The target was the gamma-butyrobetaine hydroxylase-like N-terminal domain-containing protein from Gammaproteobacteria.

Target sequence: MDAPSALRNSRSETVLRLEWADGERQALSHARLRGACPCAQCKAARLRGVIATVDPDVRLERIALQGYGVQLVFSDGHERGIYPWDYLRELGGTP

Starting nanobody, numbered sequentially along the chain: DVQLQASGGGSVQAGGSLRLSCVASQNVLDTYAVGWYRQVPGSQRERVALIYKNLIIDAGSVEGRFTISRDNAKNSIYLQMNNLKPEDSAVYYCRAERYRAYWGQGTQVTVSS

Predicted starting complex, target first:
């Protein structure tokens, strides 16, 4: 899956905006991204049936490029998630 | 080794604009992650914008006021800074990274209210 053409973080709107090479645009809320974290810890919690309580005020603070995706660092200190490009695009296609 | 030379800093009143330039010594910008960072004394350097191949990543702290661009023919990257605020005052550095990072010398931006 190819990288998008832009990742634009908005602190005031609490969204990450993605622009893809084919012109598709998506906006993913910071809370949606945090609740969908694909790290092993978050996956294990979801498999145990733990209802994840995501702070609606959580913010995306840093984005680190990882080649096949990005590591997202959140205001609650969570930084374990690496989001592949295809995963990000899938998230933006589902409300 | 890649050498980077930043320029274009200066003093401007709030609401003004500046354009920073960074020239690389080698024609390698299309394979490097290149970006602009800023530092206020006593703080860590903060990434303001990054461009890698065709991907642009903007920092939330600048909220669309800054635009990074690249001209591979001139081995240059730029930072167009609009609607400048006093909190944008800092030393700005360009950086190029592939296997290791190379830093330009800083250029001072001072925004007065």
């Amino acid at each position: 899956m190819d990288a998008p053409s832009a990742l634009r973080n908005s602190r005031s709107e609490t969204v990450l905006r993605l622009e893809w090479a084919d012109g598709e645009r998506q906006a993913l809320s910071h809370a949606r991204l945090r609740g969908a974290c694909p790290c092993a810890q978050c996956k294990a919690a979801r498999l145990r049936g733990v209802i994840a309580t995501v702070d609606p005020d959580v913010r995306l603070e840093r984005i680190a490029l990882q080649g096949y995706g990005v590591q997202l660092v959140f205001s609650d200190g969570h930084e374990r998630g690496i989001y592949p490009w295809d995963y990000l695009r899938e998230l933006g296609g589902t409300p | 080794d890649v050498q980077l030379q930043a320029s274009g800093g200066g003093s401007v009143q709030a609401g003004g604009s500046l354009r920073l330039s960074c020239v690389a010594s080698q024609n390698v910008l299309d394979t490097y992650a290149v970006g602009w960072y800023r530092q206020v004394p006593g703080s860590q350097r903060e990434r303001v914008a990054l461009i890698y191949k065709n991907l642009i990543i903007d920092a939330g702290s600048v909220e669309g006021r800054f635009t990074i661009s690249r001209d591979n023919a001139k081995n240059s990257i730029y930072l167009q800074m609009n609607n400048l605020k006093p909190e944008d005052s800092a030393v700005y550095y360009c950086r190029a990274e592939r296997y290791r990072a190379y830093w330009g010398q800083g250029t001072q931006v001072t925004v007065s209210s």

All structures and binding outcomes here were computed, and none was measured.

Trial 1 swapped A to P at position 33, in CDR1; predicted target binding was greatly enhanced. The starting nanobody could not be placed reliably on the target, whereas the variant took up a defined pose, with P33 grazing target L65. So light a contact hardly explained the gain, and proline may instead have helped by restricting the local backbone. This variant became the current lead.

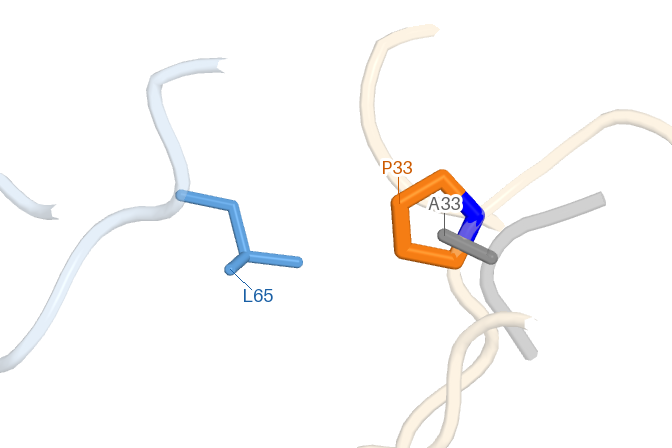
A to P at position 33 beside target L65, with the old side chain in gray, the new one in orange and the target in blue. In every panel, a dashed line is a polar contact in that particular model; some don't hold up in repeat predictions, and the text doesn't count them.

Trial 2 paired D to N at position 58, in CDR2, with R to K at position 98, in CDR3, and was predicted to reduce affinity. N58 kept the backbone hydrogen bonds with target L7 and N9, but the salt bridge to target R8 became a hydrogen bond. K98 lost the hydrogen bond that the longer arginine had made to the backbone of target L65. Either loss could have mattered, and neither swap was kept.

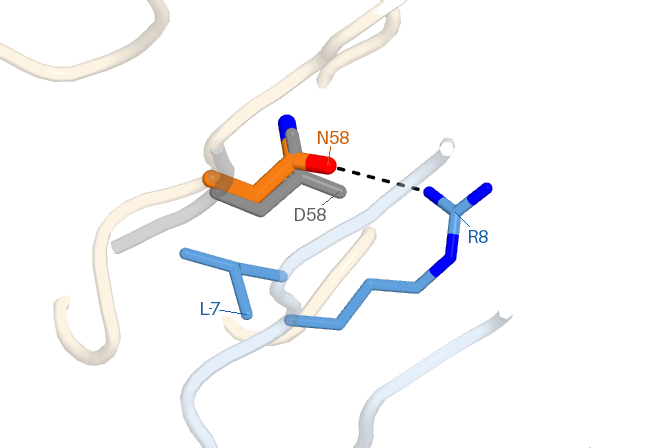
D to N at position 58, with target L7 and R8.

Trial 3 swapped I to Y at position 57, in CDR2. Judged against the current lead, the variant's predicted hold was far looser. I57 had rested against target L7 and I63, and with tyrosine the model no longer found a reliable pose. The large ring and its hydroxyl probably did not fit this hydrophobic spot. I57 stayed.

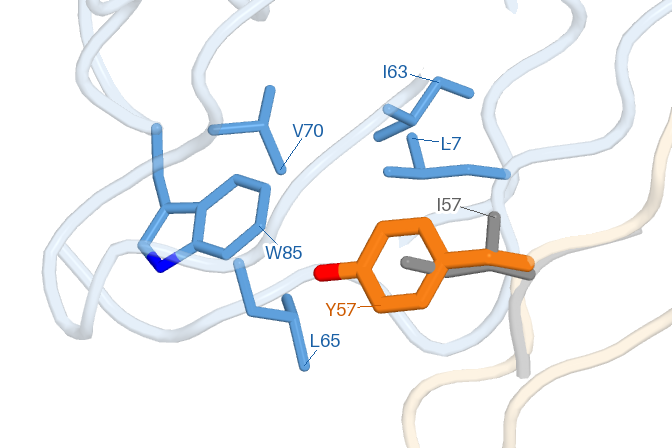
I to Y at position 57, overlaid on the earlier design's pose, with target L7, I63, L65, V70 and W85.

Trial 4 combined A to Q at position 59, in CDR2, with Y to S at position 99, in CDR3; predicted binding rose sharply. A59 had only brushed target N9. Q59 hydrogen-bonded to it through its own backbone, lay against target I63 and bonded to that residue's backbone. Position 99 had no lasting target contact before or after. Elsewhere, binder D58 lost its salt bridge to target R8, and framework E63 its packing against target S10 and R11. The new contacts pointed to Q59, although the swaps were not tested apart. Both entered the current lead.

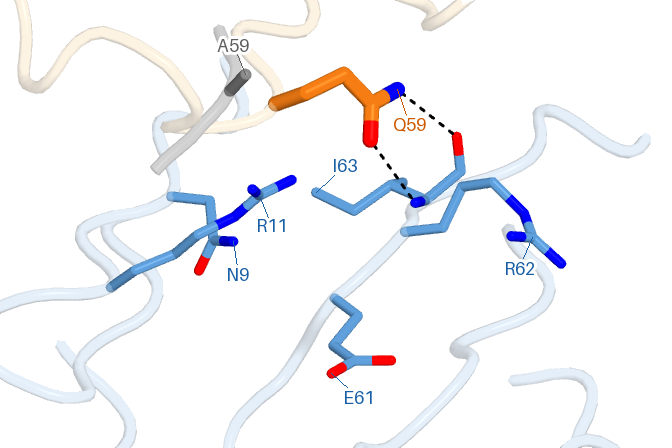
A to Q at position 59, with target N9, R11, E61, R62 and I63.

Trial 5 made two CDR2 swaps, N to Y at position 54 and I to D at position 56, a strongly affinity-reducing change in the modelled complex. Y54, like asparagine, just skimmed target S5. D56 kept the backbone bonds with target S5 and L7 and added a salt bridge to target R8. However, binder I57 came away from target L65, and binder E63 lost its bond to the backbone of target S12. The added charge pair apparently could not offset a disturbed fit, and both swaps were dropped.

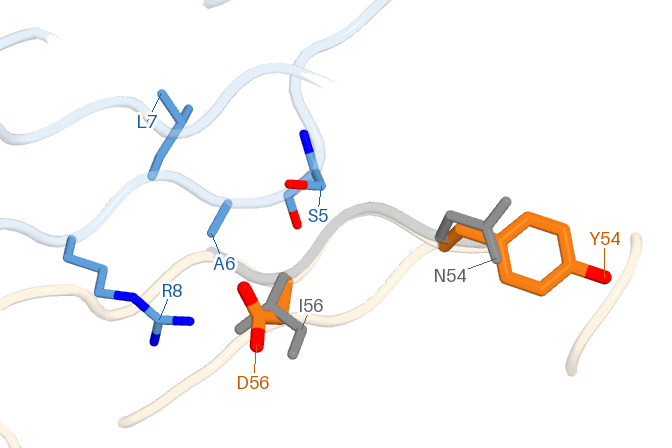
I to D at position 56 and N to Y at position 54, with target S5, A6, L7 and R8.

Trial 6 swapped Q to A at position 59 and, in CDR3, E to D at position 97. The predicted hold was much looser than the current lead's. Alanine gave up the bond to target N9 and the contacts with target I63, though the salt bridge between binder D58 and target R8 returned. Neither residue at 97 engaged the target consistently, which made position 59 the likelier cause. The current lead stood.

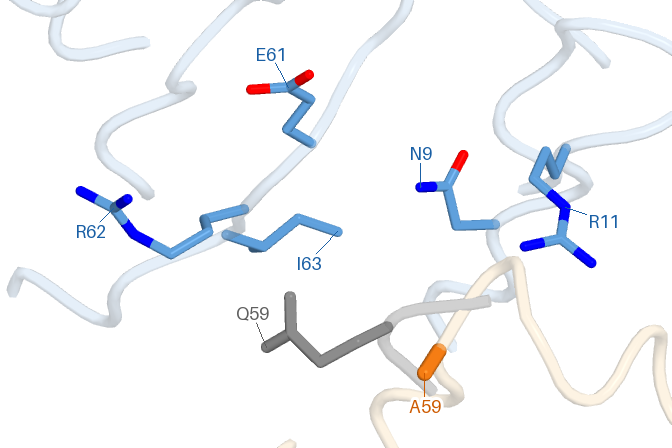
Q to A at position 59, with target N9, R11, E61, R62 and I63.

Trial 7 swapped N to L at position 54 and L to I at position 55; predicted binding was greatly diminished. Position 54 remained at the fringe of target S5. L55 had nestled against target P4, A6 and W85, whereas I55 leaned on target A3. Binder I56 gained contact with target A6, but binder L50 left target L65 and binder E63 lost its bond to the target S12 backbone. Isoleucine branches closer to the backbone than leucine, which may have kept it out of the W85 patch. Neither swap was retained.

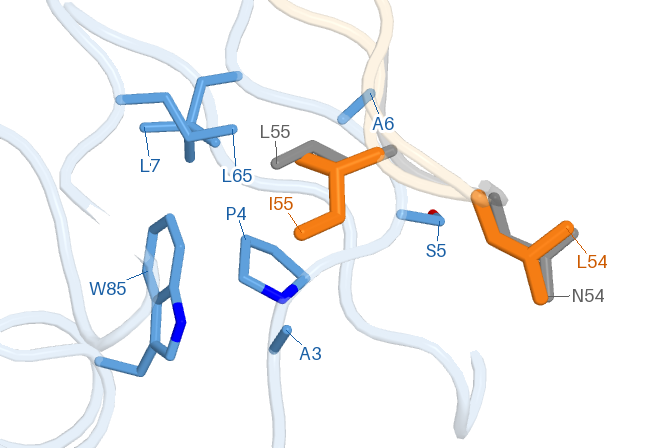
L to I at position 55 and N to L at position 54, with target residues including A3, P4, S5, A6 and W85.

Trial 8 paired Q to D at position 59 with E to D at position 97, and was predicted to enhance affinity. D59 kept the backbone bond to target N9 but gave up glutamine's contacts with target I63, and binder P33 drew away from target L65. Position 97 still had no stable partner, so the contacts did not explain the gain. This variant differed from that of trial 6 only at 59, where the model clearly preferred aspartate to alanine, perhaps because its charge suited nearby target R11 and R62. Both swaps joined the current lead.

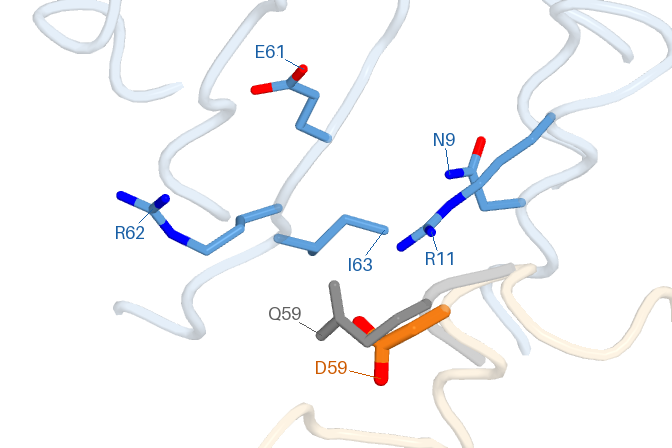
Q to D at position 59, with target N9, R11, E61, R62 and I63.

Trial 9 swapped Y to E at position 52 and D to L at position 58, both in CDR2. Against the current lead, the computed hold was far looser. E52 still met target L65, and L58 kept the backbone bonds and the packing against target R8. Binder L55 picked up target S5 and L65, but framework E46 lost its salt bridge to target R11 and binder D59 its bond to target N9. A charge beside leucine and a hydrophobic group beside arginine were both plausible mismatches. The pair was discarded.

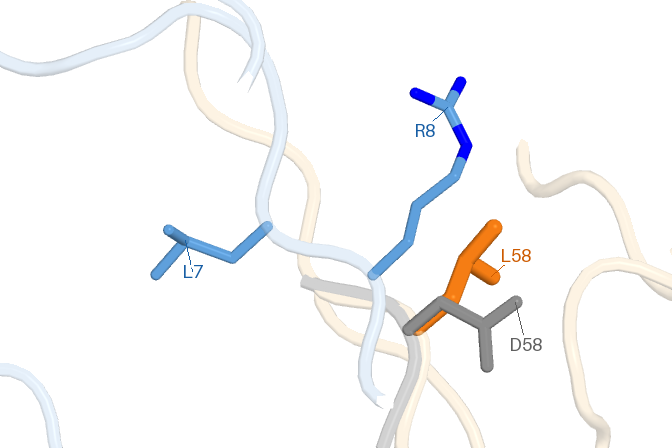
D to L at position 58, with target L7 and R8.

Trial 10 swapped Y to F at position 52 and D to E at position 97; predicted binding was roughly preserved. F52 covered target L65 as tyrosine had, and binder P33 and L55 also reached that leucine. Position 97 again made no persistent contact. Neither the tyrosine hydroxyl nor the length of the acid seemed important, and the current lead was unchanged.

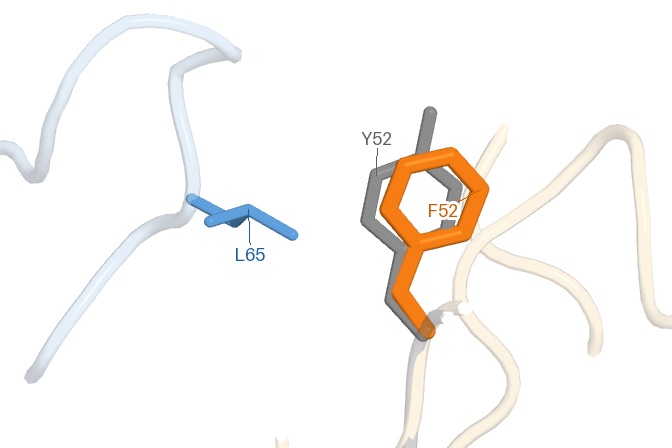
Y to F at position 52, with target L65.

Trial 11 combined L to V at position 55 with D to E at position 58, a change predicted to reduce affinity greatly. The shorter valine traded leucine's snug fit against target P4, A6 and W85 for glancing contacts with target A3, P4, S5, L7 and L65. E58 kept aspartate's contacts and added a salt bridge to target R8. Binder E63 gained packing against target R11, but binder E46 lost its bridge to that arginine and binder D59 its bond to target N9. As in trial 7, leaving W85 accompanied a large drop, though either swap could have contributed. Neither was kept.

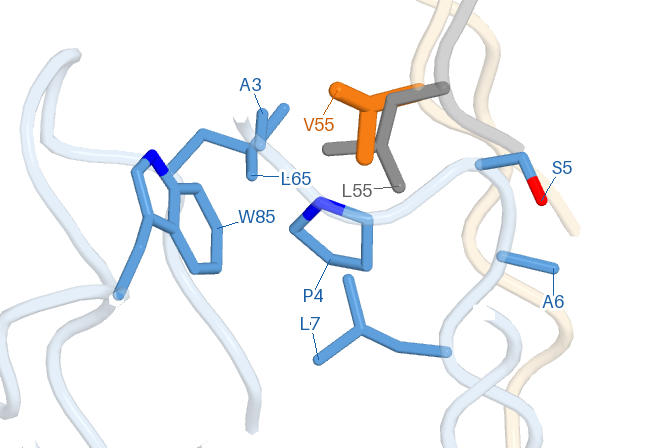
L to V at position 55, with target A3, P4, S5, A6, L7, L65 and W85.

Trial 12 swapped I to V at position 56, and the predicted hold was neither clearly firmer nor looser than the current lead's. Both residues bonded backbone to backbone with target S5 and L7, an interaction that presumably had no need of the extra methyl group. I56 stayed.

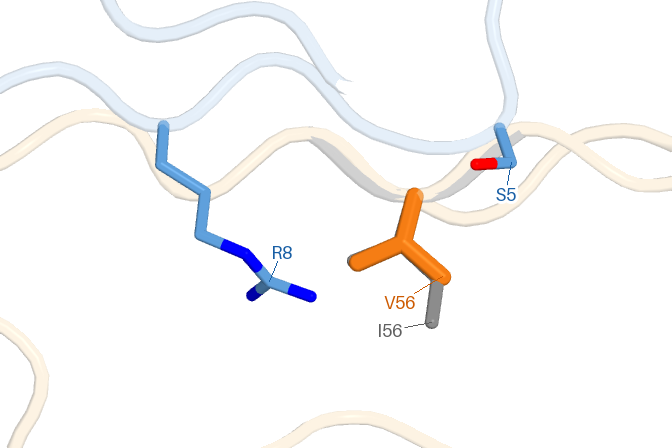
I to V at position 56, with target S5 and R8.

Trial 13 swapped N to Q at position 54; predicted binding was about the same. N54 had grazed target P4 and S5, and the longer amide added only a faint contact with target A3. The position appeared peripheral, and the swap was not adopted.

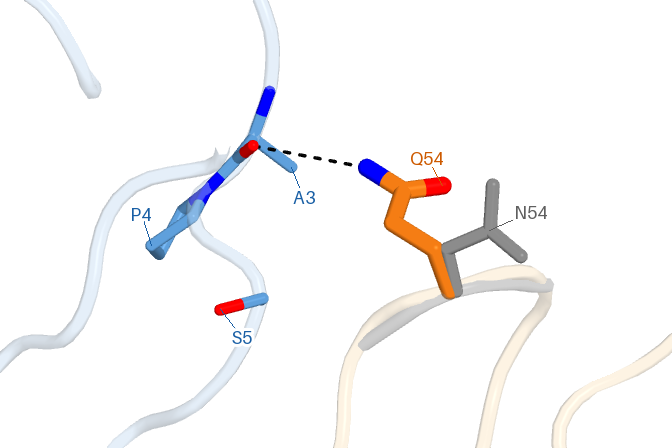
N to Q at position 54, with target A3, P4 and S5.

Trial 14 paired I to T at position 56 with D to S at position 58, an affinity-reducing change in the modelled complex. Both positions kept their backbone bonds, and S58 still lay against target R8. Binder E63 gained packing against target S10, while binder D59 lost its bond to target N9. That bond had also vanished when D58 was replaced in trials 9 and 11, suggesting that this aspartate helped position its neighbour. Both swaps were dropped.

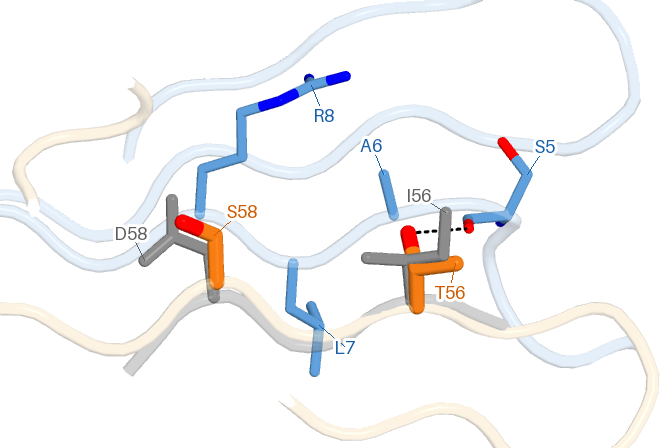
D to S at position 58 and I to T at position 56, with target S5, A6, L7 and R8.

Trial 15 swapped D to H at position 59. Judged against the current lead, the predicted hold was looser. H59 kept the backbone bond to target N9 and added packing against target I63. However, framework R47 lost its hydrogen bond to the target I63 backbone and sat close to the likewise positive target R62. Aspartate may have eased the repulsion between these arginines, and it stayed.

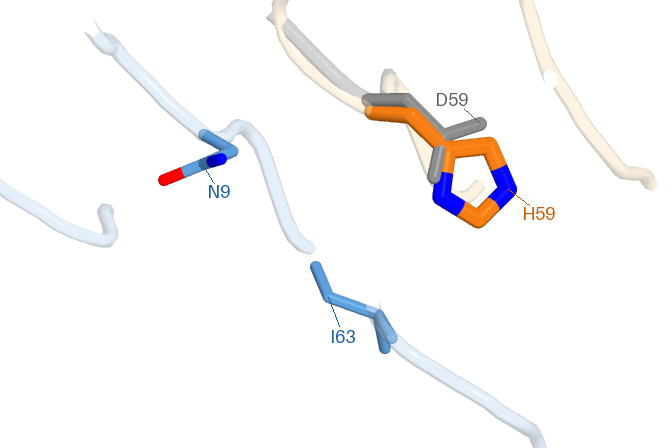
D to H at position 59, with target N9 and I63.

Trial 16 swapped Y to H at position 52; predicted binding was essentially preserved. Histidine rested on target L65 as tyrosine and phenylalanine had, suggesting that several flat rings could serve here. The current lead kept Y52.

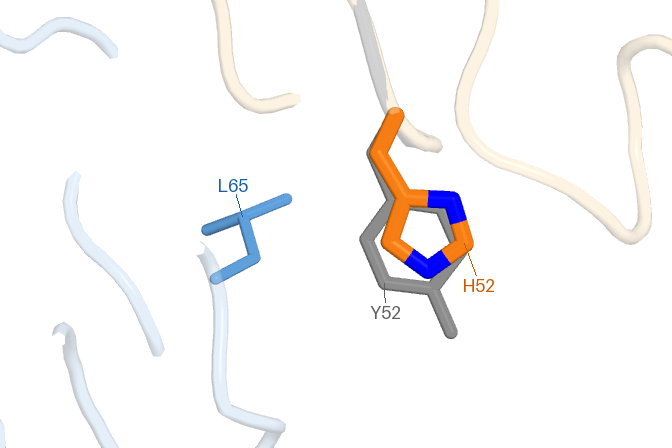
Y to H at position 52, with target L65.

Trial 17 swapped I to K at position 56, which was predicted to be about neutral for affinity. The backbone bonds with target S5 and L7 persisted, and binder P33 and L55 gained contact with target L65. Tolerance of so different a side chain again suggested that this position worked mainly through its backbone. The swap was not carried forward.

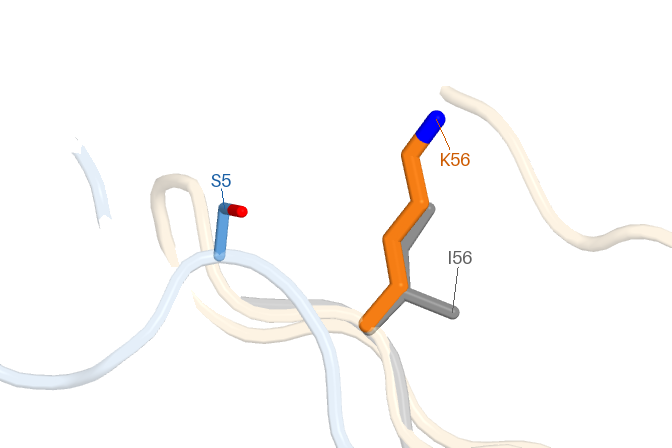
I to K at position 56, with target S5.

The best design overall came from trial 8. Relative to the start it carried A to P at position 33, A to D at position 59, E to D at position 97 and Y to S at position 99. Its interface was confidently modelled, and its predicted binding was far better than the starting nanobody's.

Final sequence: DVQLQASGGGSVQAGGSLRLSCVASQNVLDTYPVGWYRQVPGSQRERVALIYKNLIIDDGSVEGRFTISRDNAKNSIYLQMNNLKPEDSAVYYCRADRSRAYWGQGTQVTVSS

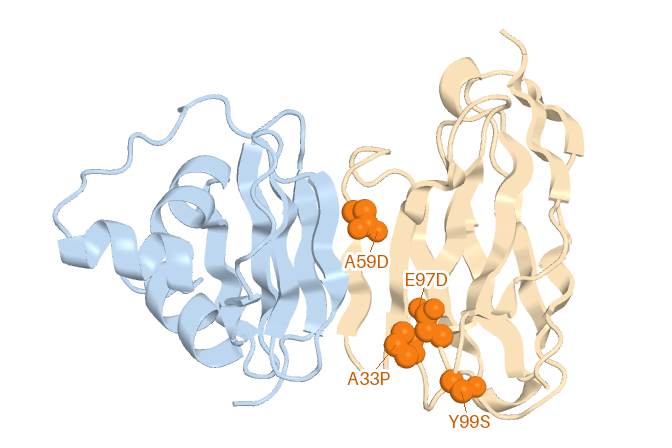
The whole final complex, with the target in pale blue, the binder in pale orange and the side chains that differ from the start as orange spheres.

The predictions favored a binder whose CDR2 paired with the backbone of target S5, L7 and N9 through positions 56 and 58, with well-fitted hydrophobic side chains alongside: leucine at 55 against target P4, A6 and W85, and isoleucine at 57 against target L7 and I63. Target L65 was covered by binder L50 and a ring at 52, where Y, F and H served similarly. Proline was preferred at 33 and aspartate at 59, and probably aspartate at 58, although that position was never swapped alone. The framework completed the modelled interface, with E46 bridging to target R11, R47 bonding to the target I63 backbone and E63 bonding to target S10, R11 and S12. Binder position 56 accepted I, V or K, and 54 accepted N or Q.

The predictions disfavored tyrosine at binder position 57 and alanine or histidine at 59. On the weaker evidence of paired swaps, they also disfavored β-branched residues at 55, large hydrophobic ones at 54 and acids at 52 or 56. Every variant that gained a salt bridge to target R8 was predicted to bind far worse, so preserving the hydrophobic fit and the bonds along target N9 to S12 appeared to matter more than adding that charge pair.